A binder for the small ribosomal subunit protein bS6 from Bacillota faces a chemically mixed site. Hydrophobic side chains lie across a β-sheet, a strand edge offers backbone hydrogen bonds, and charged and aromatic residues line the rim. The problem is to cover the greasy surface while giving new partners to the polar groups that lose their water.

Target sequence: MNKYEILYIIQNGIDDDQKSSTVEKYSKLVETLNGKVESVDKWGTKKYAYPIDYKNEGYYVLMNFEADDTVPAEIRRQMGNDENVVREMIIRK

Starting minibinder, 67 residues: MELEYYVKARLKSTEPDLPEDLEVYYDKKTGKVYIRAEGEEPVEVRKMKEPPSLREASEMIEEFLKQ

The predicted pose of the binder on its target:
Amino acid sequence: MNKYEILYIIQNGIDDDQKSSTVEKYSKLVETLNGKVESVDKWGTKKYAYPIDYKNEGYYVLMNFEADDTVPAEIRRQMGNDENVVREMIIRK
Amino acid sequence: MELEYYVKARLKSTEPDLPEDLEVYYDKKTGKVYIRAEGEEPVEVRKMKEPPSLREASEMIEEFLKQ
């Protein structure tokens, strides 16, 4: 198992319940894939330095987790298909 | 070159000129930070004494895209 840190950004046009559900979706996904969520840190709404699709802000979430090295690719795959996630960045520690 | 730090980033956009995938590398021996957009050569963007945090990498990526 390796330690990972992911910063992902949820589009700001959905309500707080949908934002919370998205955060829970990905923490549950880590656990479903036999990983362990170390922390979930909701940074809140922040402005982008560079607008994407004419939007200049999003809801930032930082998640630290431990998992097998196959898990980050699946998370990225699901986030890529998730209309509510507009950016994601992942680092293996 | 010895790369100790590797960040994968994905930005979803309908804009045709923006890269979808970017990578951030850190060379521990030189302290140089590189950004590589998919299909491009790595570009040195900064020199740091320690590997960048995800917050710092995000800022460097955004600065890189302003070009």
């Amino acid at each position: 198992m390796n330690k990972y840190e992911i910063l992902y950004i949820i589009q700001n046009g959905i309500d707080d319940d949908q934002k919370s559900s998205t955060v829970e979706k990905y923490s549950k996904l880590v656990e479903t894939l036999n990983g362990k969520v170390e922390s979930v840190d909701k940074w809140g709404t922040k402005k982008y330095a560079y607008p994407i699709d004419y939007k200049n802000e999003g809801y930032y979430v930082l998640m630290n987790f431990e998992a097998d090295d196959t898990v980050p690719a699946e998370i990225r795959r699901q986030m890529g298909n998730d209309e509510n996630v507009v950016r994601e960045m992942i680092i293996r520690k | 070159m010895e790369l100790e730090y590797y960040v994968k980033a994905r930005l979803k956009s309908t804009e045709p000129d923006l890269p979808e995938d970017l990578e951030v590398y850190y060379d521990k021996k030189t302290g140089k930070v590189y950004i590589r957009a998919e299909g491009e050569e790595p570009v040195e963007v900064r020199k740091m004494k320690e590997p960048p945090s995800l917050r710092e990498a995000s800022e460097m990526i955004e600065e890189f895209l302003k070009q």

All structures and binding outcomes here are computer predictions, not measurements.

At the start, the binder's first strand pairs with the target's edge strand at Glu88 and Ile90, while a binder helix lies across the sheet and reaches the target loop around Tyr50. Each step mutates the best design so far, and a mutation is carried forward only if the design improves.

## Step 1: Lys12Leu

Lys12Leu gives a predicted loss. From the loop after the binder's first strand, the lysine hydrogen-bonds to the backbone of target Met79, Gly80, Asp82 and Val85, around the end of a helix. Exposed carbonyl oxygens suit an ammonium group, and a leucine side chain has nothing to donate to them. That may be why the mutant cannot be placed reliably on the target.

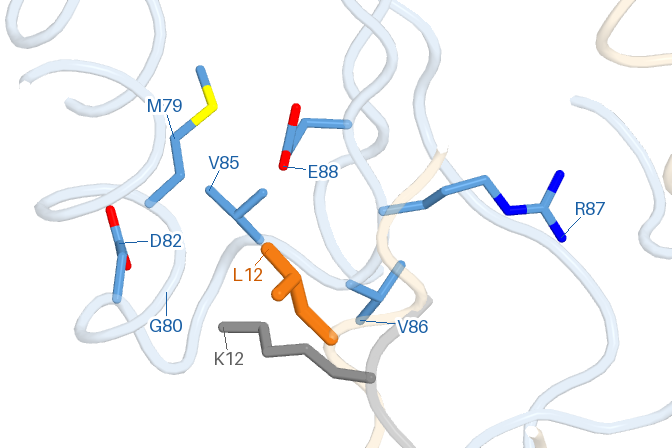
Lys12Leu near target Met79, Gly80, Asp82 and Val85, with the old side chain in gray, the new one in orange and target residues in blue. These views use one predicted model apiece and draw its polar contacts as dashes; the text counts only contacts that most of the models share.

## Step 2: Arg55Tyr

Computed binding goes up with Arg55Tyr, which is carried forward. The arginine, on the binder helix, only grazes target Trp43, whereas tyrosine rests against both Trp43 and Tyr60. A ring among aromatic neighbours plausibly buries more nonpolar surface. The gain comes even though binder Asp21 loses its salt bridge to target Arg76.

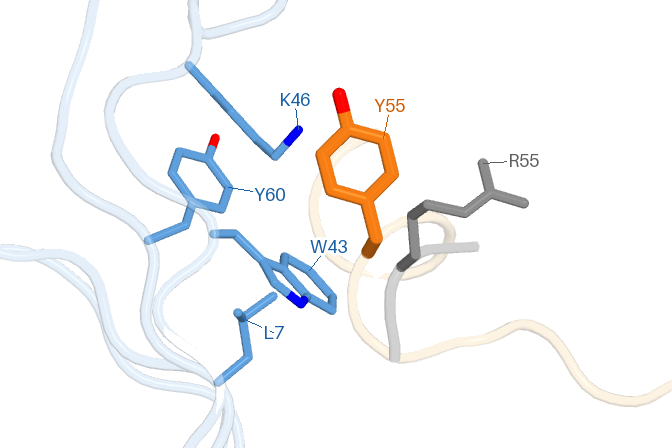
Arg55Tyr beside target Leu7, Trp43, Lys46 and Tyr60.

## Step 3: Leu54Phe

Leu54Phe brings a large predicted loss. This helix leucine sits on the target sheet among Glu5, Ile6, Leu7, Met89 and Ile91, and with phenylalanine no convincing complex emerges. Both residues are hydrophobic, so the likely trouble is shape: a larger, rigid ring may not fit where the branched leucine does.

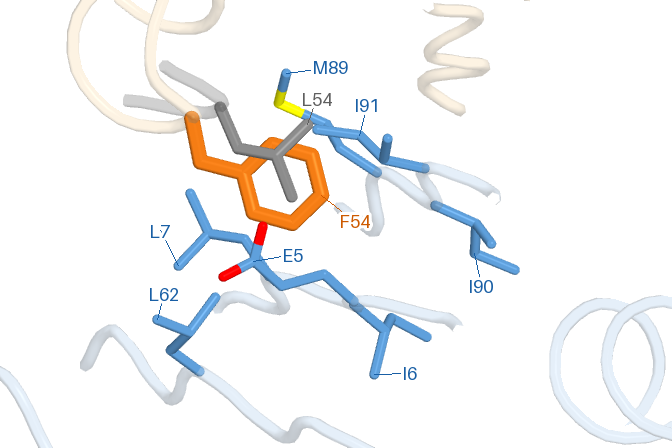
Leu54Phe among target Glu5, Ile6, Leu7, Met89 and Ile91.

## Step 4: Asp21His/Ile61Ala

With Asp21His/Ile61Ala, computed binding falls sharply. Asp21, on the binder's second strand, has only marginal contact with target Arg76, as does Ile61, on the helix, with target Met89. Such light contacts do not explain why the binding mode becomes uncertain. Alanine might weaken the binder's own core, but the two mutations cannot be judged separately.

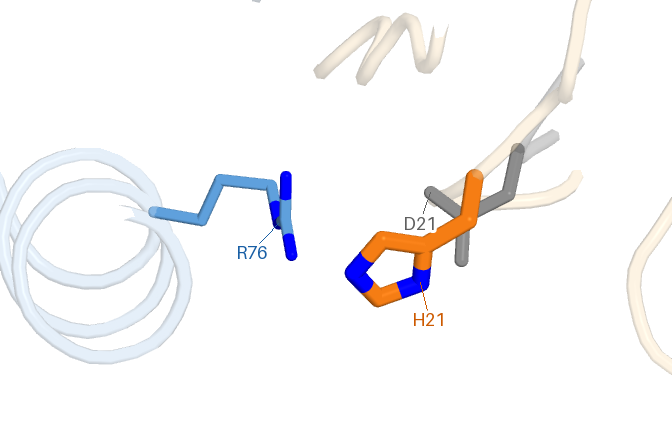
Asp21His next to target Arg76.

## Step 5: Arg10Glu

Arg10Glu produces a large predicted loss. On the first strand, Arg10 lies close to target Arg76, so reversing its charge looks attractive on paper. However, it also hydrogen-bonds to the backbone of Arg76 and lies against target Glu88. Glutamate cannot donate that bond and may repel Glu88, which could explain why the mutant has no dependable placement.

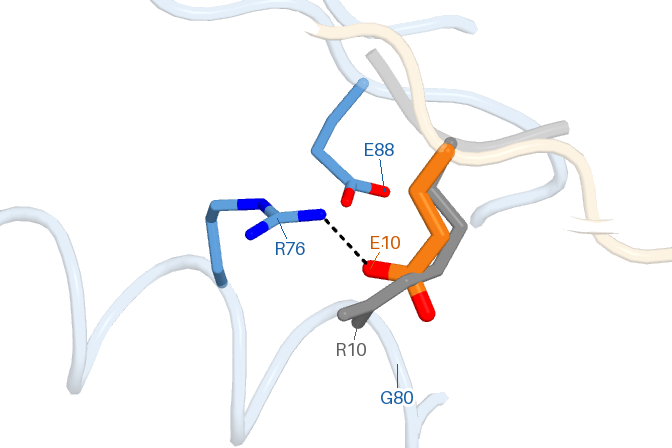
Arg10Glu with target Arg76, Gly80 and Glu88.

## Step 6: Glu15Arg/Tyr55Asp

Computed binding drops steeply for Glu15Arg/Tyr55Asp, and the complex is no longer well defined. The loop mutation removes a negative charge near target Asp53, which seems harmless. The helix mutation trades the ring lying on target Trp43 and Tyr60 for a short carboxylate that is costly to bury. Asp55 is the more natural suspect, though this pair does not isolate it.

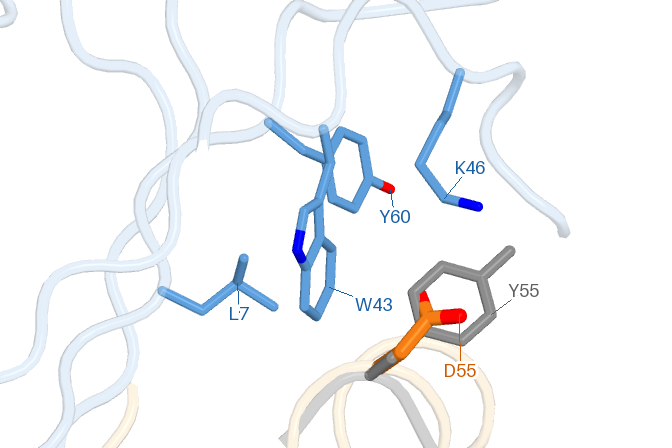
Tyr55Asp facing target Leu7, Trp43, Lys46 and Tyr60.

## Step 7: Glu63Gln

Glu63Gln leaves predicted binding essentially unchanged. Neither side chain makes a lasting contact with the target from this helix position, so the charge appears to matter little. The best design so far keeps glutamate.

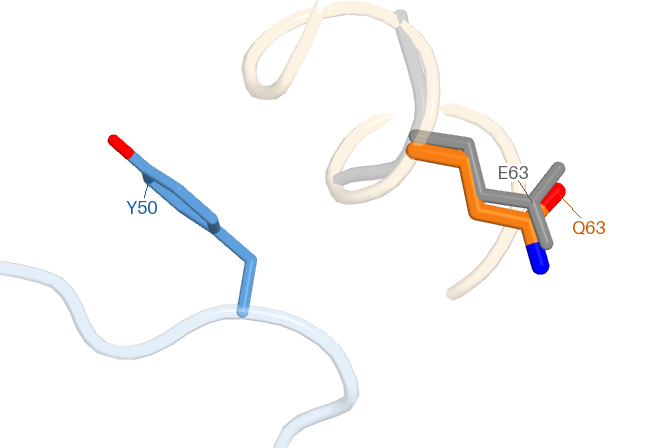
Glu63Gln and target Tyr50.

## Step 8: Ser58Asn

Ser58Asn earns a predicted gain and joins Tyr55 in the best design so far. Serine at this helix position touches target Met89. Asparagine keeps that contact and adds hydrogen bonds to target Tyr60 and Arg87. Its longer side chain ends in an amide that can both donate and accept, which seems well suited to the polar border of a hydrophobic patch.

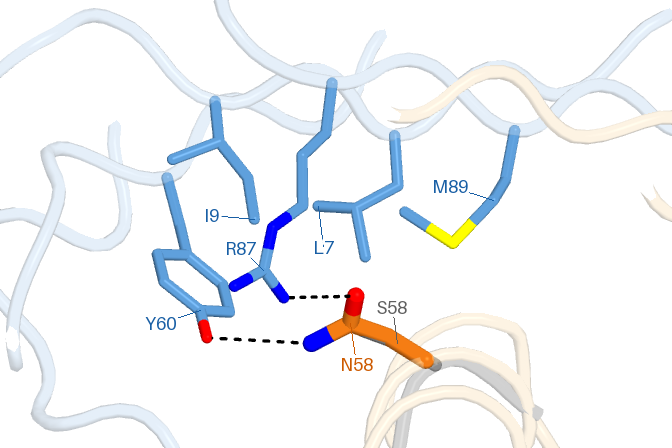
Ser58Asn near target Tyr60, Arg87 and Met89.

## Step 9: Lys12Arg

Lys12Arg sends computed binding far down. Arginine still hydrogen-bonds to the backbone of target Gly80, Asp82 and Val85, but it loses the bond to Met79 and the close packing against Gly80 and Val85. Together with the leucine result, this suggests that the site needs lysine's compact ammonium group. A broad, flat guanidinium carries the same charge but points its hydrogens differently.

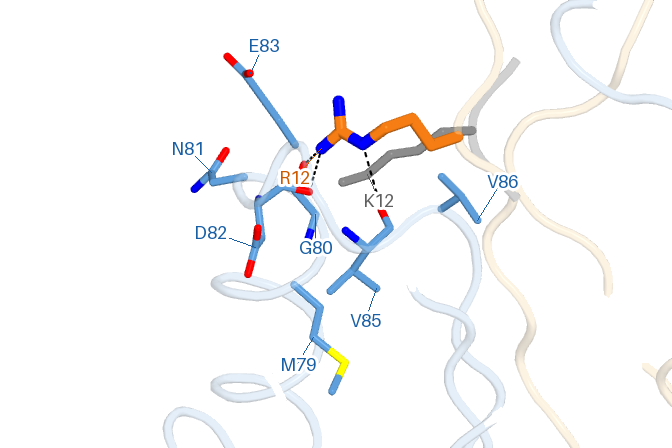
Lys12Arg among target Met79, Gly80, Asp82, Val85 and Val86.

## Step 10: Ser13Asn

The result of Ser13Asn is a predicted loss. This loop serine hydrogen-bonds to target Asp53, while asparagine merely brushes target Ile52. Binder Thr14 also loses its bonds to Asp53, and binder Arg10 its bond to the backbone of target Arg76. The substitution that helped at position 58 seems here to unsettle a loop whose partner was already within reach.

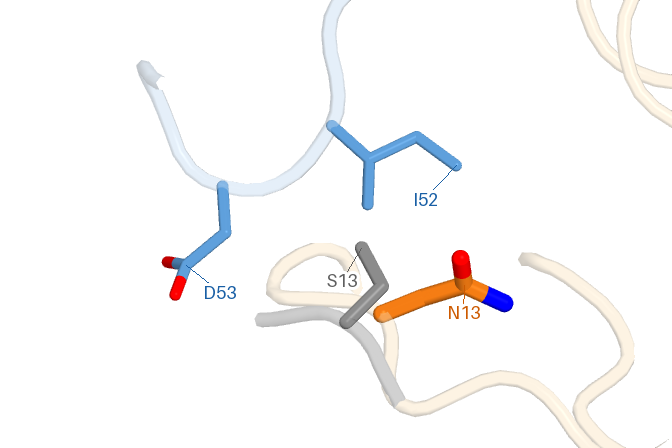
Ser13Asn beside target Ile52 and Asp53.

## Step 11: Lys8Trp

A large predicted loss follows from Lys8Trp. Lys8, on the first strand, pairs through its backbone with target Ile90 and holds a positive charge near target Arg76. Tryptophan preserves the pairing, removes the like charge and leans against Arg76. These changes look favorable, so the contacts do not account for the result.

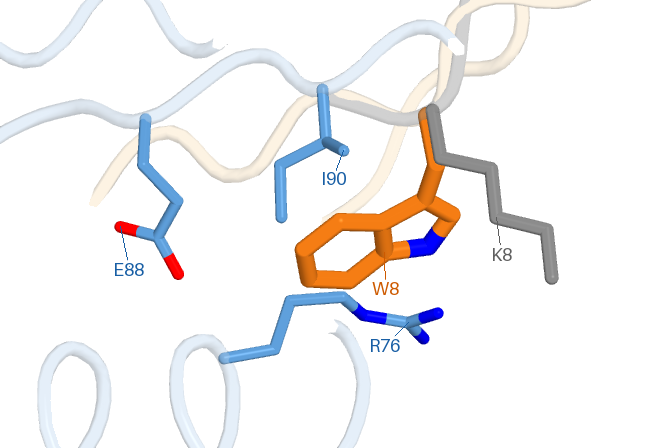
Lys8Trp with target Arg76, Glu88 and Ile90.

## Step 12: Lys8Ser

Lys8Ser also lowers computed binding greatly. Serine keeps the strand pairing and forms hydrogen bonds with target Arg76. Meanwhile, binder Arg10 exchanges its bond to the Arg76 backbone for simple packing, and binder Lys12 no longer packs against target Val85. Since both a bulky and a small replacement do poorly, lysine may help position the strand in a way its own contacts do not reveal.

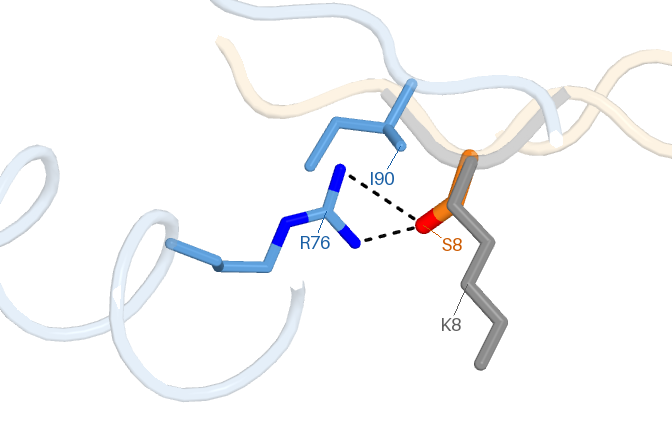
Lys8Ser near target Arg76 and Ile90.

## Step 13: Glu15Asn

With Glu15Asn, computed binding rises, and the mutation is kept. The loop glutamate hydrogen-bonds to the backbone of target Asp53, but also brings two negative charges together. Asparagine makes only faint contact there. Relief from repulsion probably outweighs the lost bond, so a design can improve by giving up a contact.

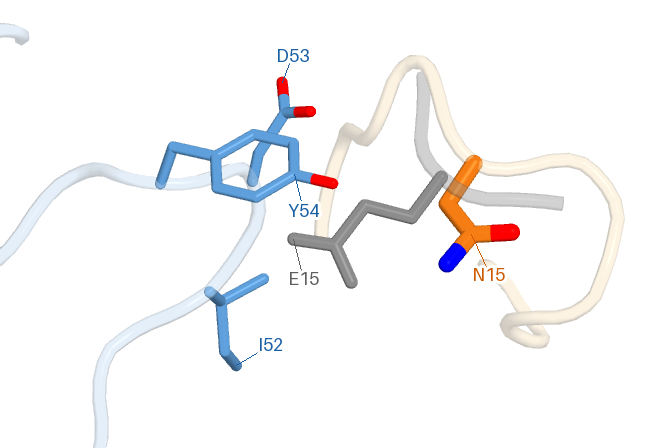
Glu15Asn alongside target Ile52, Asp53 and Tyr54.

## Step 14: Val7Phe

Val7Phe causes a large predicted loss. Either side chain reaches from the first strand to target Met89 and Ile91. With phenylalanine, however, binder Lys8 loses its backbone pairing with target Ile90, and binder Arg10 its bond to the backbone of target Arg76. The extra bulk appears to lever the strand away from its partner.

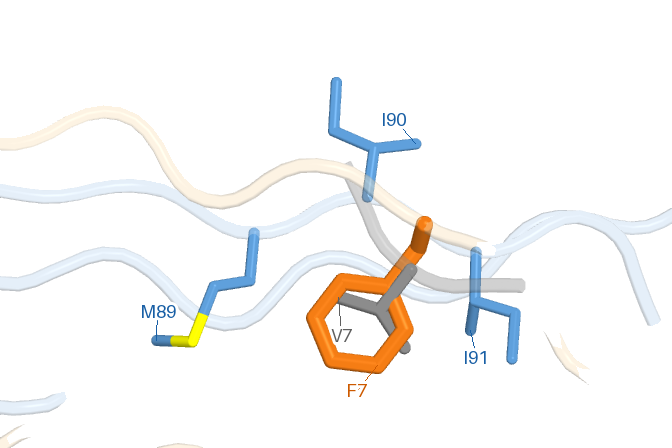
Val7Phe against target Met89, Ile90 and Ile91.

## Step 15: Tyr55Arg

Tyr55Arg restores the starting residue, and computed binding goes down sharply. Arginine still contacts target Trp43, but leaves Tyr60 and brings a positive charge near Lys46. Contacts between the binder helix and target Ala49 and Tyr50 also rearrange. This agrees with step 2 in suggesting that the patch prefers a neutral aromatic ring, and Tyr55 stays.

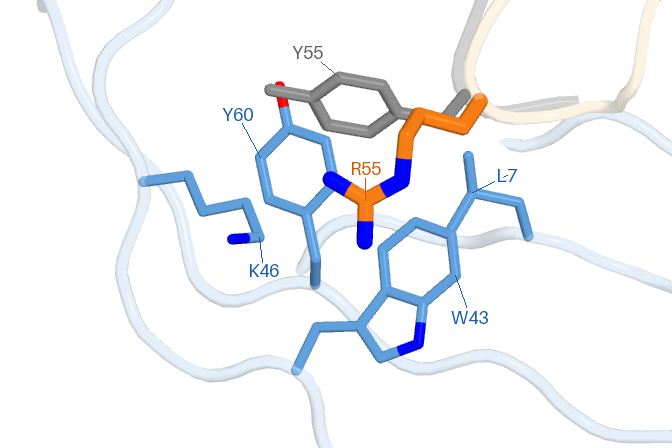
Tyr55Arg beside target Trp43, Lys46 and Tyr60.

## Step 16: Met60Leu/Lys66Ile

Met60Leu/Lys66Ile yields a predicted gain, and both helix mutations are carried forward. Position 60 has no persistent target contact with either residue, while Ile66 lies against target Tyr50 as the lysine did. Binder Leu65 gains contact with target Ile52, although binder Arg10 loses its bond to the backbone of target Arg76. Isoleucine may be a better nonpolar partner for the tyrosine, or Leu60 may settle the helix; neither can be credited alone.

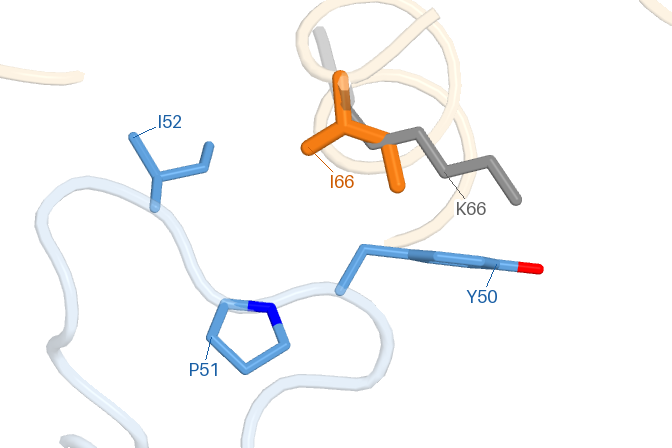
Lys66Ile near target Tyr50, Pro51 and Ile52.

## Step 17: Leu11Trp

Computed binding goes down with Leu11Trp. Both residues rest on target Arg87 from the first strand, and binder Arg10 even recovers its bond to the backbone of target Arg76. The contacts offer no clear cause, though the indole adds bulk without finding a new partner.

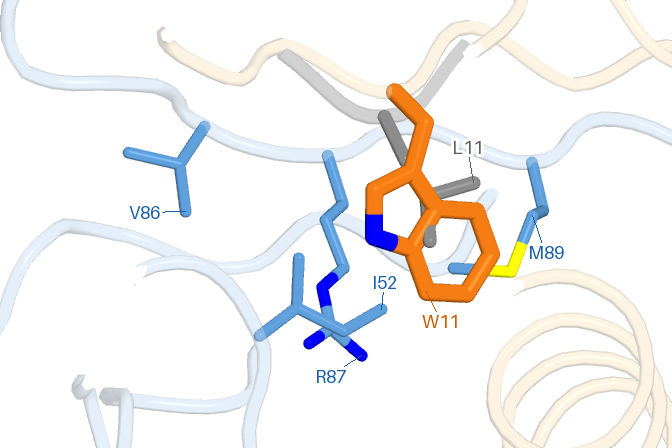
Leu11Trp among target Ile52, Val86, Arg87 and Met89.

## Step 18: Leu54Glu/Tyr55Glu

Leu54Glu/Tyr55Glu leads to a large predicted loss, with no trustworthy bound arrangement. The original helix pair covers target Leu7, Met89 and Ile91, along with Trp43, Lys46 and Tyr60. Two carboxylates would have to shed water to lie on this mostly nonpolar surface. That cost is a likely cause, although each mutation's share is unknown.

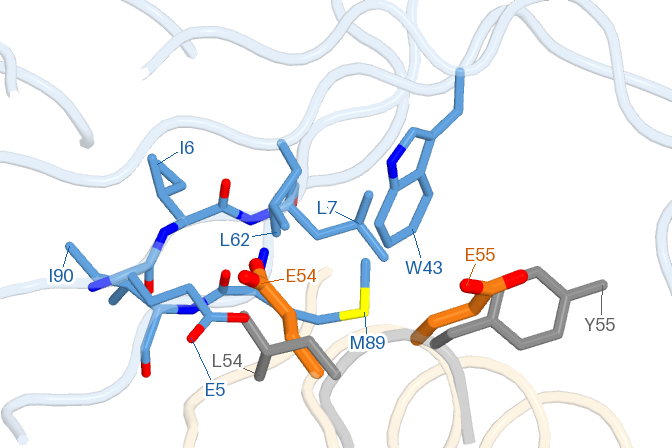
Leu54Glu/Tyr55Glu laid onto the earlier design's pose, with target Glu5, Leu7, Trp43 and Met89.

## Step 19: Glu59Phe

Glu59Phe comes out as a predicted loss. On the helix, phenylalanine touches target Ala49 just as glutamate does. Binder Arg10 regains its bond to the backbone of target Arg76, but binder Tyr55 loses contact with target Lys46. The ring may disturb a useful neighbour while adding little packing of its own.

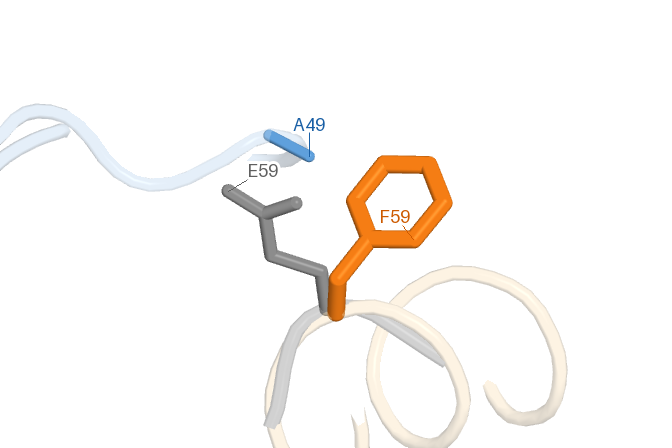
Glu59Phe next to target Ala49.

## The resulting design

The best design overall comes from step 16 and carries Glu15Asn/Arg55Tyr/Ser58Asn/Met60Leu/Lys66Ile. It shows a large predicted gain over the start, and its interface is modelled with confidence.

Final sequence: MELEYYVKARLKSTNPDLPEDLEVYYDKKTGKVYIRAEGEEPVEVRKMKEPPSLYEANELIEEFLIQ

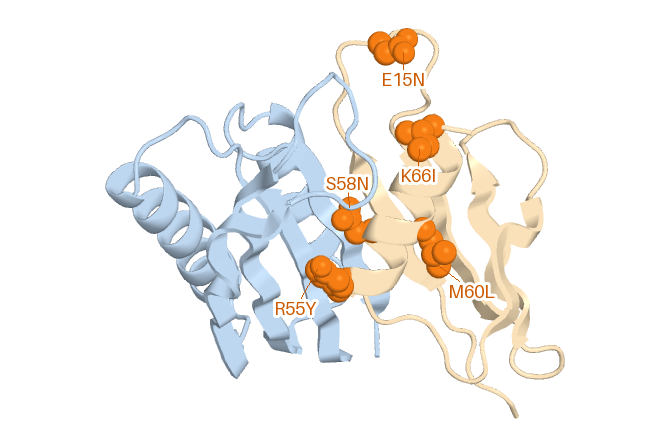
The final complex, with the target in pale blue, the binder in pale orange and the side chains that differ from the start as orange spheres.

## What this target wants from a binder

The predictions favor a binder strand paired with the target's edge strand, with modest hydrophobic side chains at Val7 and Leu11. They also favor keeping binder Lys8 and Arg10, despite the nearby target Arg76. In the following binder loop, they prefer lysine at 12 for the target's backbone carbonyls, serine at 13, and neutral asparagine over glutamate at 15, near target Asp53.

On the binder helix, the preferred residues are leucine at 54 for the hydrophobic sheet, tyrosine at 55 for target Trp43 and Tyr60, and asparagine at 58 for target Tyr60 and Arg87. Binder Leu60 and Ile66 are supported only as a pair. Binder Glu62 forms a modelled salt bridge with target Arg87, but no step tests it.

The predictions argue against larger aromatic residues at binder positions 7, 8, 11, 54 and 59, against acidic residues at 10 or over the nonpolar patch, and against treating arginine as a substitute for Lys12. They favor side chains that match the local shape and hydrogen-bond geometry while leaving the strand pairing intact.